Designing a minibinder against uracil phosphoribosyltransferase

The target is an alphaproteobacterial uracil phosphoribosyltransferase, an enzyme that recycles uracil into UMP.

Target sequence: MLTLIKSPFIDYKLTILRNKKTRNSLFRQTMNEISYLIAGEVLKFYKYNKITIETPITKTRGTNLSEKIIIVPILRAGLGLIEGFVKFLPNVEKGHIGLYRNEQTYQPVEYLCKLPKVGNKHIIVLDPMLATGNSSSAAIDLVKKNGVKISNIKLVSLLASPEGLKNLRKKQRGLHVFTCSIDKKLNKNKFIVPGLGDAGDRYMGT

The starting binder is a helical protein of 78 residues: MTRKEKLLEFIEYLKKSGFKDPFMDYLKELAKSGGDEDIDPEFLKFIIEFLKDEVKYTKEEMKKDPEFKKEYKRNAKR

In silico complex, binder last:
């Protein structure tokens, strides 16, 4: 399933991230801000239980999040998206997946996979740039290998290419993907066009 | 058929299929964007094919997975 996270305000923040003149401090700040908006949209897709609470005035009905969630950034760029989820869910469990690209084959190579006990928990994989989809697909495979069914996994990206979406449709059928934009294509160097450049470098200042 | 006319026809297909926001709003905005020259034909082909497959997959899963059907209906009411 594909969910587009789109509004005039999200498009405004995304424009700041796309602008090459945006320095790394403003880029980082804006990435964190858009991550709050993203988290708000993604968290709509979980089950909430009805509860009774007491205000200072009276008892009333409310809701509580009934699903247990683990957030899993794909390092490094995925760190730019964690802030919204941690802010709204301060006790949320975290995992980490570290991948690097083999310089000869251009395929992702795992160097780190740390997940808390998964059980029946839901996983949110964070990867701001869904370019070829190879790194995202490798991360989803690692999560599945830890006993998580595809229906309990969501992938959250900032920008996606058509090529990356097609690749994930083939390799990870049934995956729920979120993105703020479907951009035109990948270039020769596998950058998203129009994109925003290298999200990891721009977020980290490298 | 013009690219704008193809897009408007596809929007109607999605409405009849019970497909819902925010892609519907995105496609409507794309249809408003001026002449046919503003709609990339390769992107239009991609998005039509991709969302048709999404509709087909969703219908198949709703038939065979009661929990998926329940969650899909709940999320469509957002």
């Amino acid at each position: 399933m594909l969910t587009l996270i789109k509004s005039p305000f999200i498009d405004y923040k995304l424009t700041i991230l796309r602008n090459k003149k945006t320095r790394n401090s403003l880029f980082r700040q804006t990435m964190n801000e858009i991550s709050y908006l993203i988290a708000g949209e993604v968290l709509k897709f979980y089950k909430y239980n009805k509860i009774t609470i007491e205000t200072p005035i009276t008892k009333t009905r409310g809701t509580n999040l009934s699903e247990k969630i683990i957030i899993v950034p794909i390092l490094r760029a995925g760190l730019g998206l964690i802030e919204g989820f941690v802010k709204f869910l301060p006790n949320v469990e975290k995992g980490h997946i570290g991948l690097y690209r083999n310089e000869q084959t251009y395929q992702p190579v795992e160097y780190l996979c740390k997940l808390p006990k998964v059980g029946n928990k839901h996983i949110i994989v964070l990867d701001p740039m869904l370019a070829t989809g190879n790194s995202s697909s490798a991360a989803i495979d690692l999560v599945k290998k830890n006993g998580v069914k595809i229906s309990n996994i969501k992938l959250v990206s900032l920008l996606a290419s058509p090529e990356g979406l097609k690749n994930l449709r083939k390799k990870q059928r049934g995956l729920h993907v979120f993105t703020c934009s479907i951009d035109k294509k990948l270039n020769k160097n596998k950058f998203i066009v129009p994109g925003l450049g290298d999200a990891g470098d721009r977020y980290m200042g490298t | 058929m013009t690219r704008k006319e193809k897009l408007l026809e596809f929007i109607e297909y999605l409405k009849k299929s019970g497909f819902k926001d925010p892609f519907m709003d995105y496609l409507k905005e794309l249809a408003k964007s001026g002449g046919d020259e503003d709609i990339d034909p390769e992107f239009l082909k991609f998005i039509i094919e991709f969302l048709k497959d999404e509709v087909k997959y969703t219908k198949e899963e709703m038939k065979k997975d009661p929990e998926f059907k329940k969650e899909y209906k709940r999320n469509a009411k957002r």

The site includes the target's strand residues M1 to L4, the stretch K44 to K47, a helix bearing P162, L165, K166 and R169, and nearby R173, G174, I182 and K184. All structures and binding effects here are computed, not measured. Each round makes replacements in the reference, the best binder so far, and they carry forward only if the variant becomes the new reference.

Do F23->L and F50->L weaken the interaction? Yes, the predicted interaction weakens greatly, and the binder cannot be reliably placed. Binder F23 lay against target L2, L4 and I182, and F50 against target L2, L165 and R169. Leucine is also hydrophobic, but may be too small to cover one or both patches.

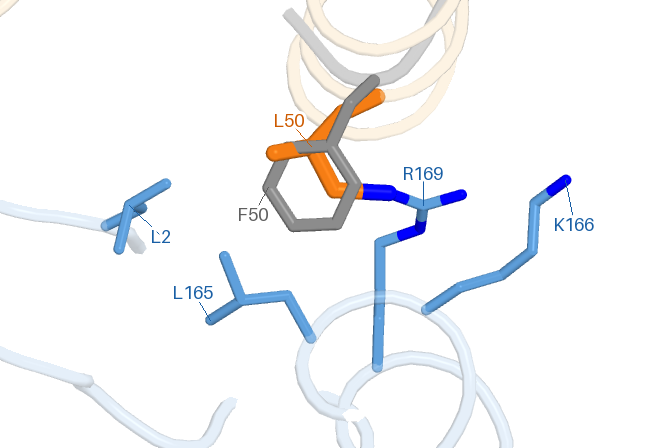
F50->L beside target L2, L165, K166 and R169, with the old side chain gray, the new one orange and target residues blue. Here and below, any dashes link polar atoms that lie close in one sampled model; the text goes by what most predictions agree on, which may be fewer bonds.

After F43->W and E54->M, does binding go down? Yes, predicted binding falls, and the placement is uncertain. Binder F43 rested on target I182, while E54 hydrogen-bonded to the backbone of target L2 and formed a salt bridge with R169. Methionine cannot stand in for that carboxylate, and tryptophan may crowd its neighbours.

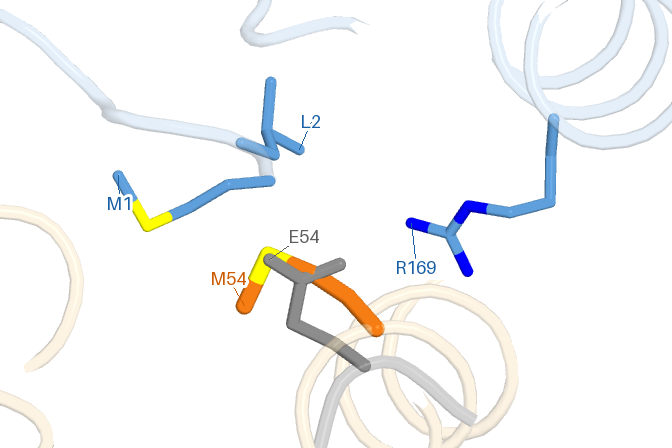
E54->M near target M1, L2 and R169.

With F50->W and Y57->T, does the binder become less sticky? Yes, far less in the model, which finds no dependable arrangement. Tryptophan enlarges the ring facing target L2, L165 and R169, and threonine removes the ring covering target R173 and G174. This pair alone cannot tell us which matters.

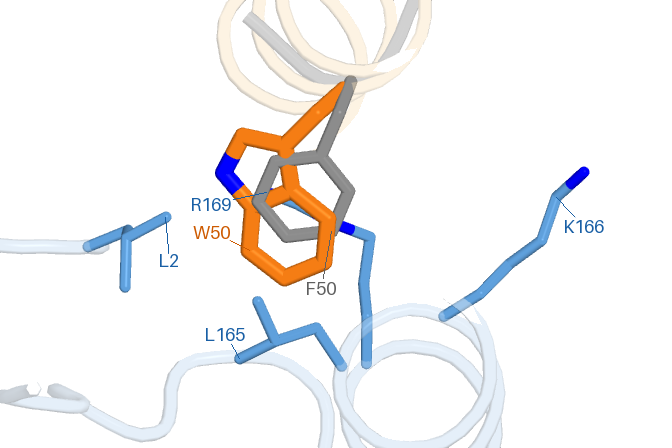
F50->W beside target L2, L165, K166 and R169.

Do F46->L and F50->W loosen the interaction? Yes, the computed loss is large, and the binder's position is unresolved. Binder F46 lay across target P162, L165 and K166. Leucine may cover that helix less fully, though the neighbouring tryptophan confounds the comparison.

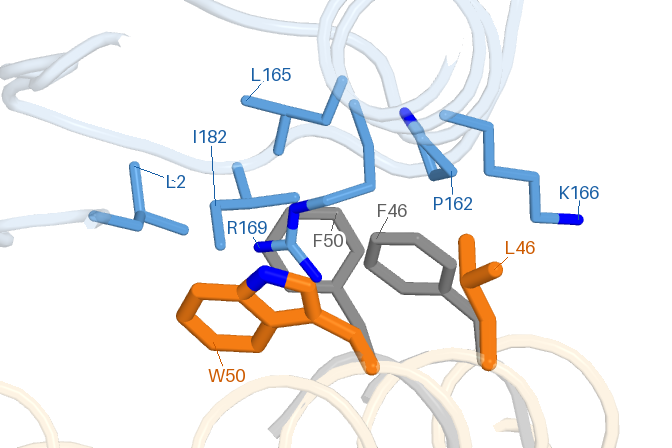
F46->L and F50->W near target L2, P162, L165, K166, R169 and I182.

Following F50->W and E71->R, does binding drop? No, predicted binding goes up, and this becomes the reference. Binder W50 keeps the contacts with target L2, L165 and R169, including a backbone hydrogen bond to R169. Binder R71 just grazes target S151, and binder D53 now also leans on R169. Neither replacement earns sole credit, but tryptophan evidently can fit, which casts suspicion on Y57->T and F46->L in the preceding rounds.

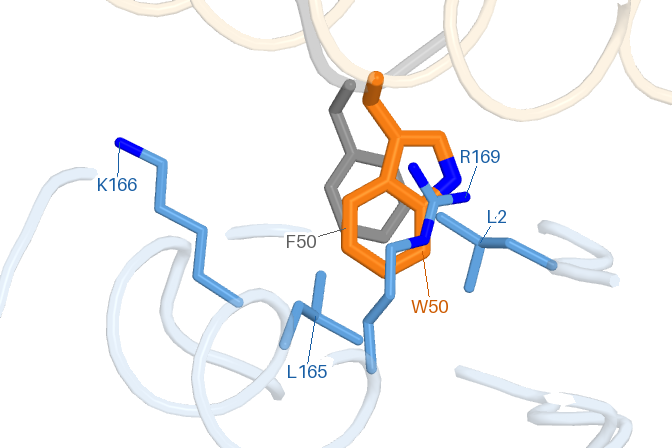
F50->W with target L2, L165, K166 and R169.

With K73->E and R74->W, is the binder less sticky? Yes, it is predicted to be. Binder position 73 has no lasting target contact either way. Binder R74 sat against target K47, positive beside positive; W74 removes that pairing and reaches target F45 and Y46 too. Yet binder N75 loses target F45, so the added contact may come at a price.

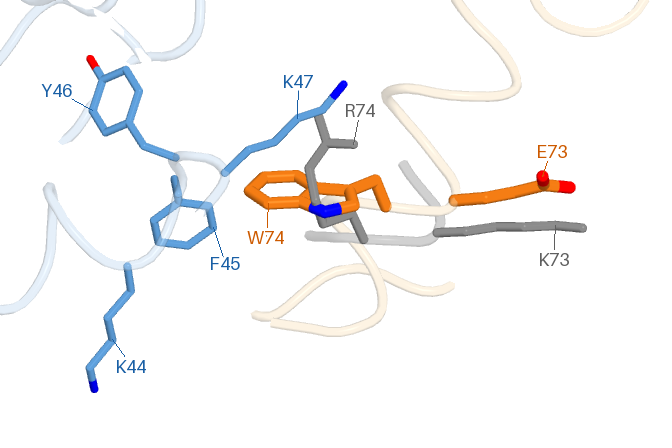
K73->E and R74->W near target K44, F45, Y46 and K47.

Do E9->K and F19->Y weaken the interaction? Yes, the modelled interaction weakens. Neither binder position steadily touches the target before or after, so the contacts offer no explanation.

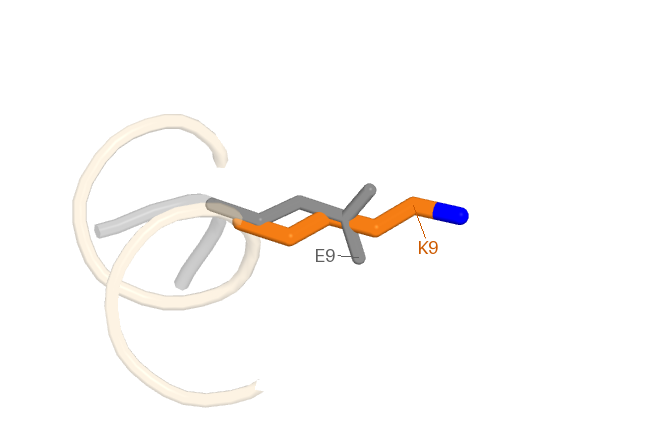
E9->K, with no target residue near enough to draw.

After P22->V and R74->Q, does binding go down? Yes, predicted binding drops steeply, with no trustworthy placement. Binder P22 only brushed target M1 and F45, and R74 rested on target K47. Proline restricts the backbone, so losing it may reshape the start of the binder's second helix, although glutamine's part is unknown.

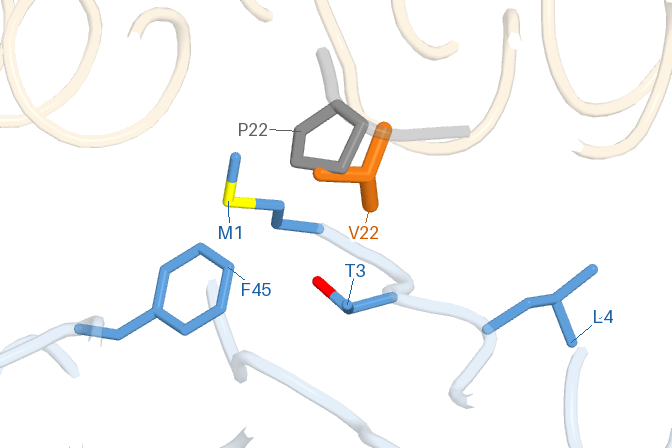
P22->V near target M1, T3, L4 and F45.

With F43->V and E54->F, does the binder stick less well? Yes, it is expected to, and it settles elsewhere. Binder V43 meets target I82, E83, V86 and K87, while F54 meets target L75, H96, Y111 and L112. Giving up the ring on target I182 and the salt bridge to R169 plausibly removes reasons to prefer the original site.

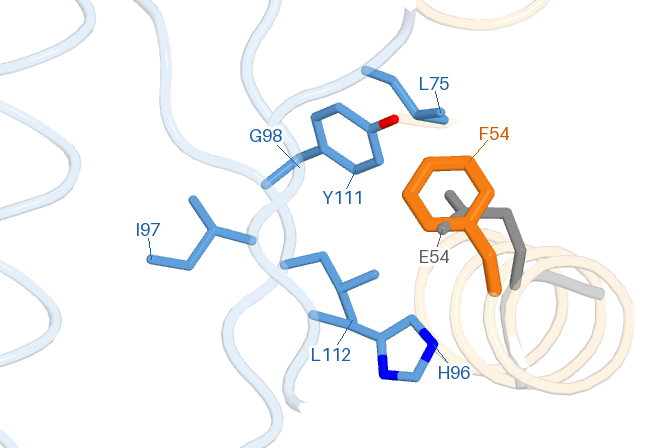
E54->F with target L75, H96, Y111 and L112.

Do Y57->F and R74->M weaken the interaction? Yes, the predicted interaction is weaker. Binder F57 still covers target R173 and G174, and M74 touches target Y46 and K47. Binder E54 gains a hydrogen bond to the backbone of target M1, but binder K70 now approaches target K47. That repulsion, or the missing tyrosine hydroxyl, may contribute.

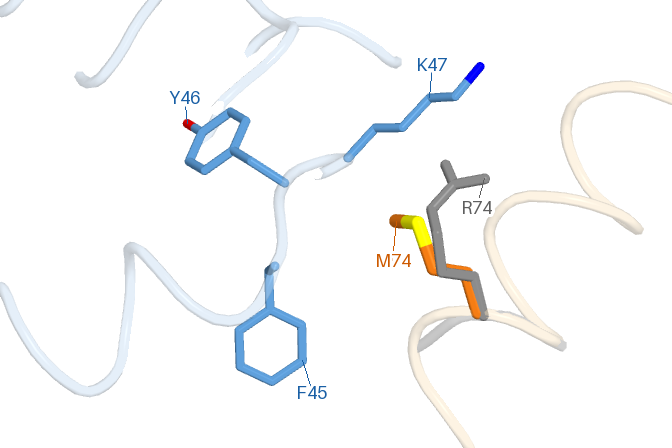
R74->M beside target F45, Y46 and K47.

Following Y26->F and D53->E, does binding decline? Yes, computed binding declines. Binder F26 preserves the contacts with target L4 and K6. E53 still touches target R169, but loses the aspartate's salt bridges to R169 and R173 and its backbone hydrogen bond to R173. The extra methylene probably puts the same charge in a less useful place.

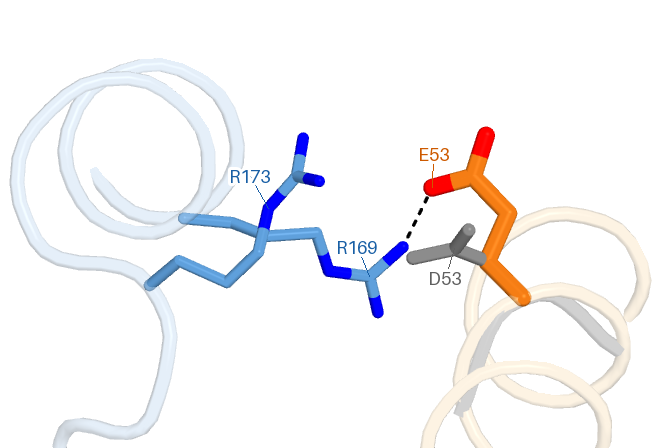
D53->E beside target R169 and R173.

With I47->A and E61->M, does the binder become less sticky? No, it is predicted to be much stickier, and becomes the reference. Neither binder position steadily contacts the target, before or after. Elsewhere, binder P22 settles on target T3, F23 forms a backbone-to-backbone hydrogen bond with target L2, and E54 nestles against target R169, while binder F46 leaves target I182. Both replacements lie in the binder's third helix and may adjust how it sits, but their effects cannot be separated.

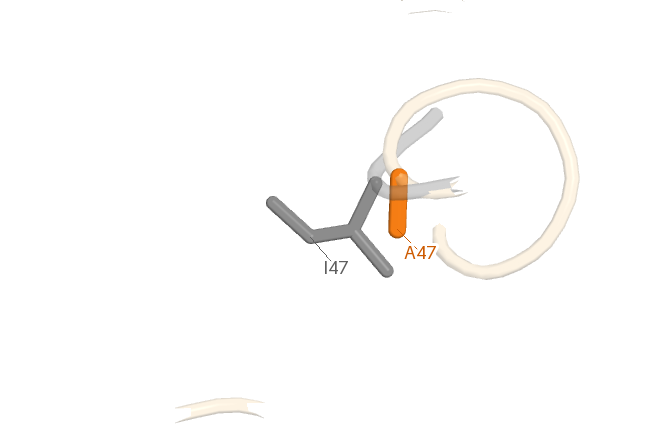
I47->A, with no target residue close enough to show.

Do F10->A and R78->K loosen the interaction? Yes, the predicted loosening is severe. Binder K78 keeps contact with target K44 and F45 and the hydrogen bond to the K44 backbone, but loses arginine's bond to the Y46 backbone. Arginine's forked tip seems better suited to bridging them. Binder position 10 makes no steady target contact, though shrinking it could hollow out the fold.

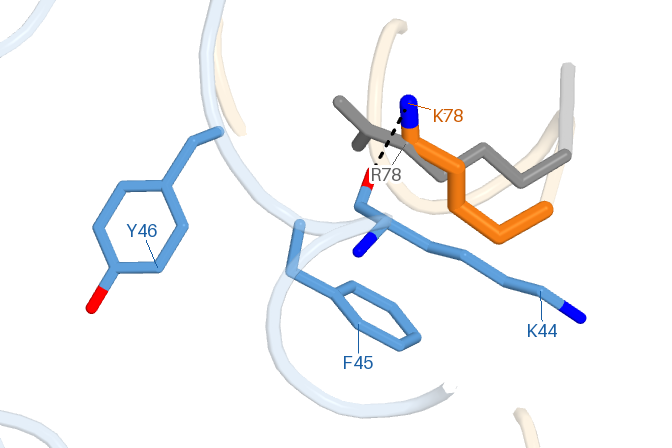
R78->K beside target K44, F45 and Y46.

After Y13->K and R74->W, does binding go down? No, predicted binding stays about level, and the reference stands. Binder position 13 remains off the interface, W74 again spreads over target F45, Y46 and K47, and binder R71 gains contact with target S151. For a second time, a broader footprint at position 74 comes with no net benefit.

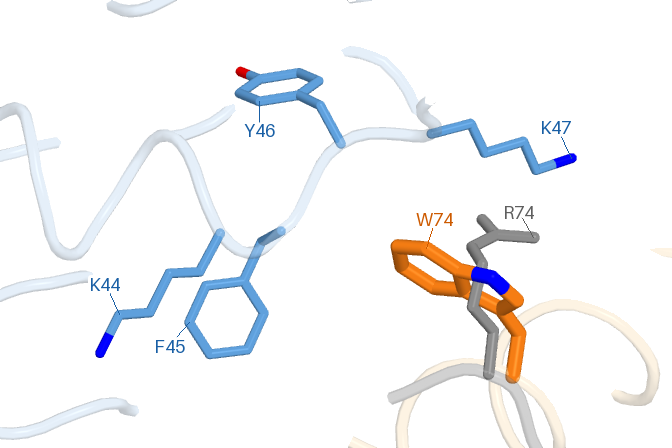
R74->W beside target K44, F45, Y46 and K47.

With F43->K and N75->S, is the binder less sticky? Yes, far less, by prediction. Binder position 43 lets go of target I182, and position 75 of target F45. Although binder R71 reaches target S151, binder F23 loses target L4, Y26 loses target K6, and D40 loses its salt bridge to target K184. Lysine likely suits the hydrophobic I182 poorly, and serine may be too short.

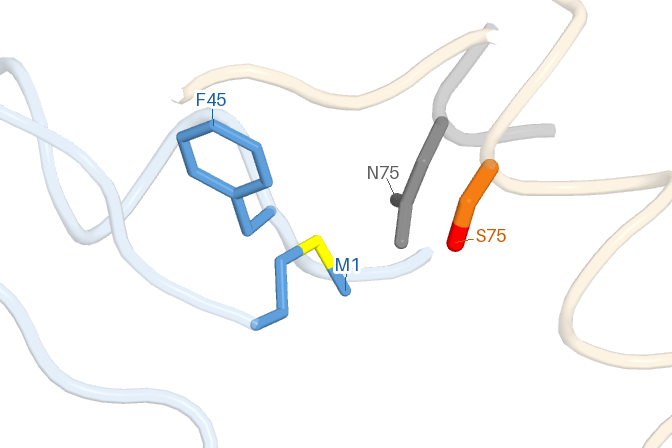
N75->S near target M1 and F45.

Do Y26->F and E54->M weaken the interaction? Yes, the predicted loss is large, and the binder finds no reliable position. Binder F26 previously kept its hold on target L4 and K6, so the likelier cause is losing E54, which bridged target R169 and the M1 backbone. Every variant lacking this glutamate has been displaced or uncertainly placed, though each carried another replacement.

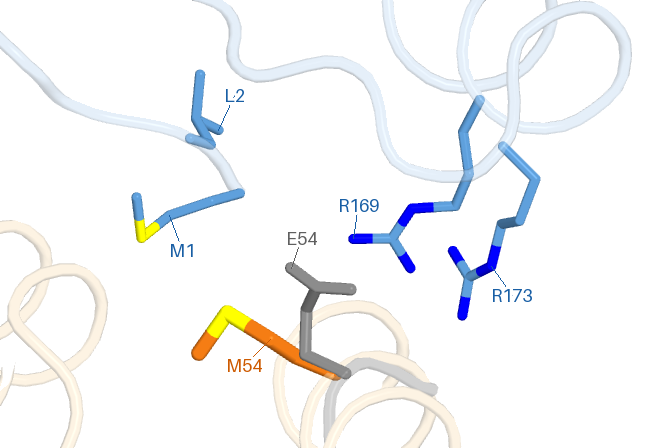
E54->M near target M1, L2, R169 and R173.

Following Y26->L and D40->Y, does binding fall? Yes, modelled binding falls sharply. Binder L26 still touches target L4 and K6, but Y40 merely leans on target K184, without the salt bridge. Binder L30, F46 and E49 gain contacts with target K6, I182 and K166 respectively, while binder P22 loses target T3 and F23 loses its backbone bond to target L2. The lost polar bonds apparently outweigh the gains.

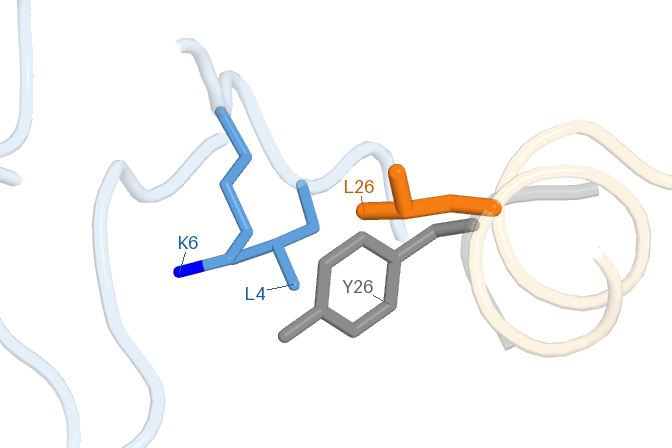
Y26->L beside target L4 and K6.

The best design overall comes from round twelve and carries I47->A, F50->W, E61->M and E71->R. It is predicted to bind far better than the start, with a confidently modelled interface.

Final sequence: MTRKEKLLEFIEYLKKSGFKDPFMDYLKELAKSGGDEDIDPEFLKFAIEWLKDEVKYTKEMMKKDPEFKKRYKRNAKR

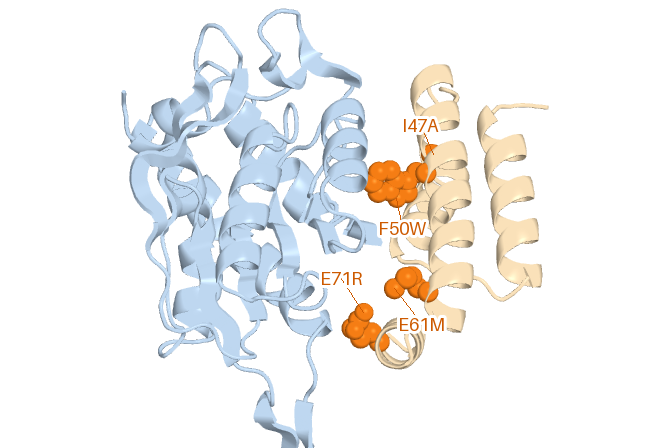
The final complex, with the target pale blue, the binder pale orange and side chains that differ from the start as orange spheres.

What does this target want? The predictions favor aromatic rings over its hydrophobic surface: binder F23 on target L2, L4 and I182, Y26 on L4 and K6, F43 on I182, F46 on P162, L165 and K166, W50 on L2, L165 and R169, and Y57 on R173 and G174. They favor well-placed acids facing its positive charges: binder D40 at target K184, D53 at R169 and R173, and E54 at R169. At the edges, they favor binder P22 by target M1 and T3, N75 on target F45, and R78 bonding to the backbone of target K44 and Y46.

Since replacements came in pairs, these individual preferences remain inferences. The predictions argue against shrinking the rings, trading the acids for hydrophobic residues, or assuming that aspartate and glutamate, or arginine and lysine, are interchangeable. Positions away from the interface deserve attention too, since changes there accompany both gains and losses in predicted binding.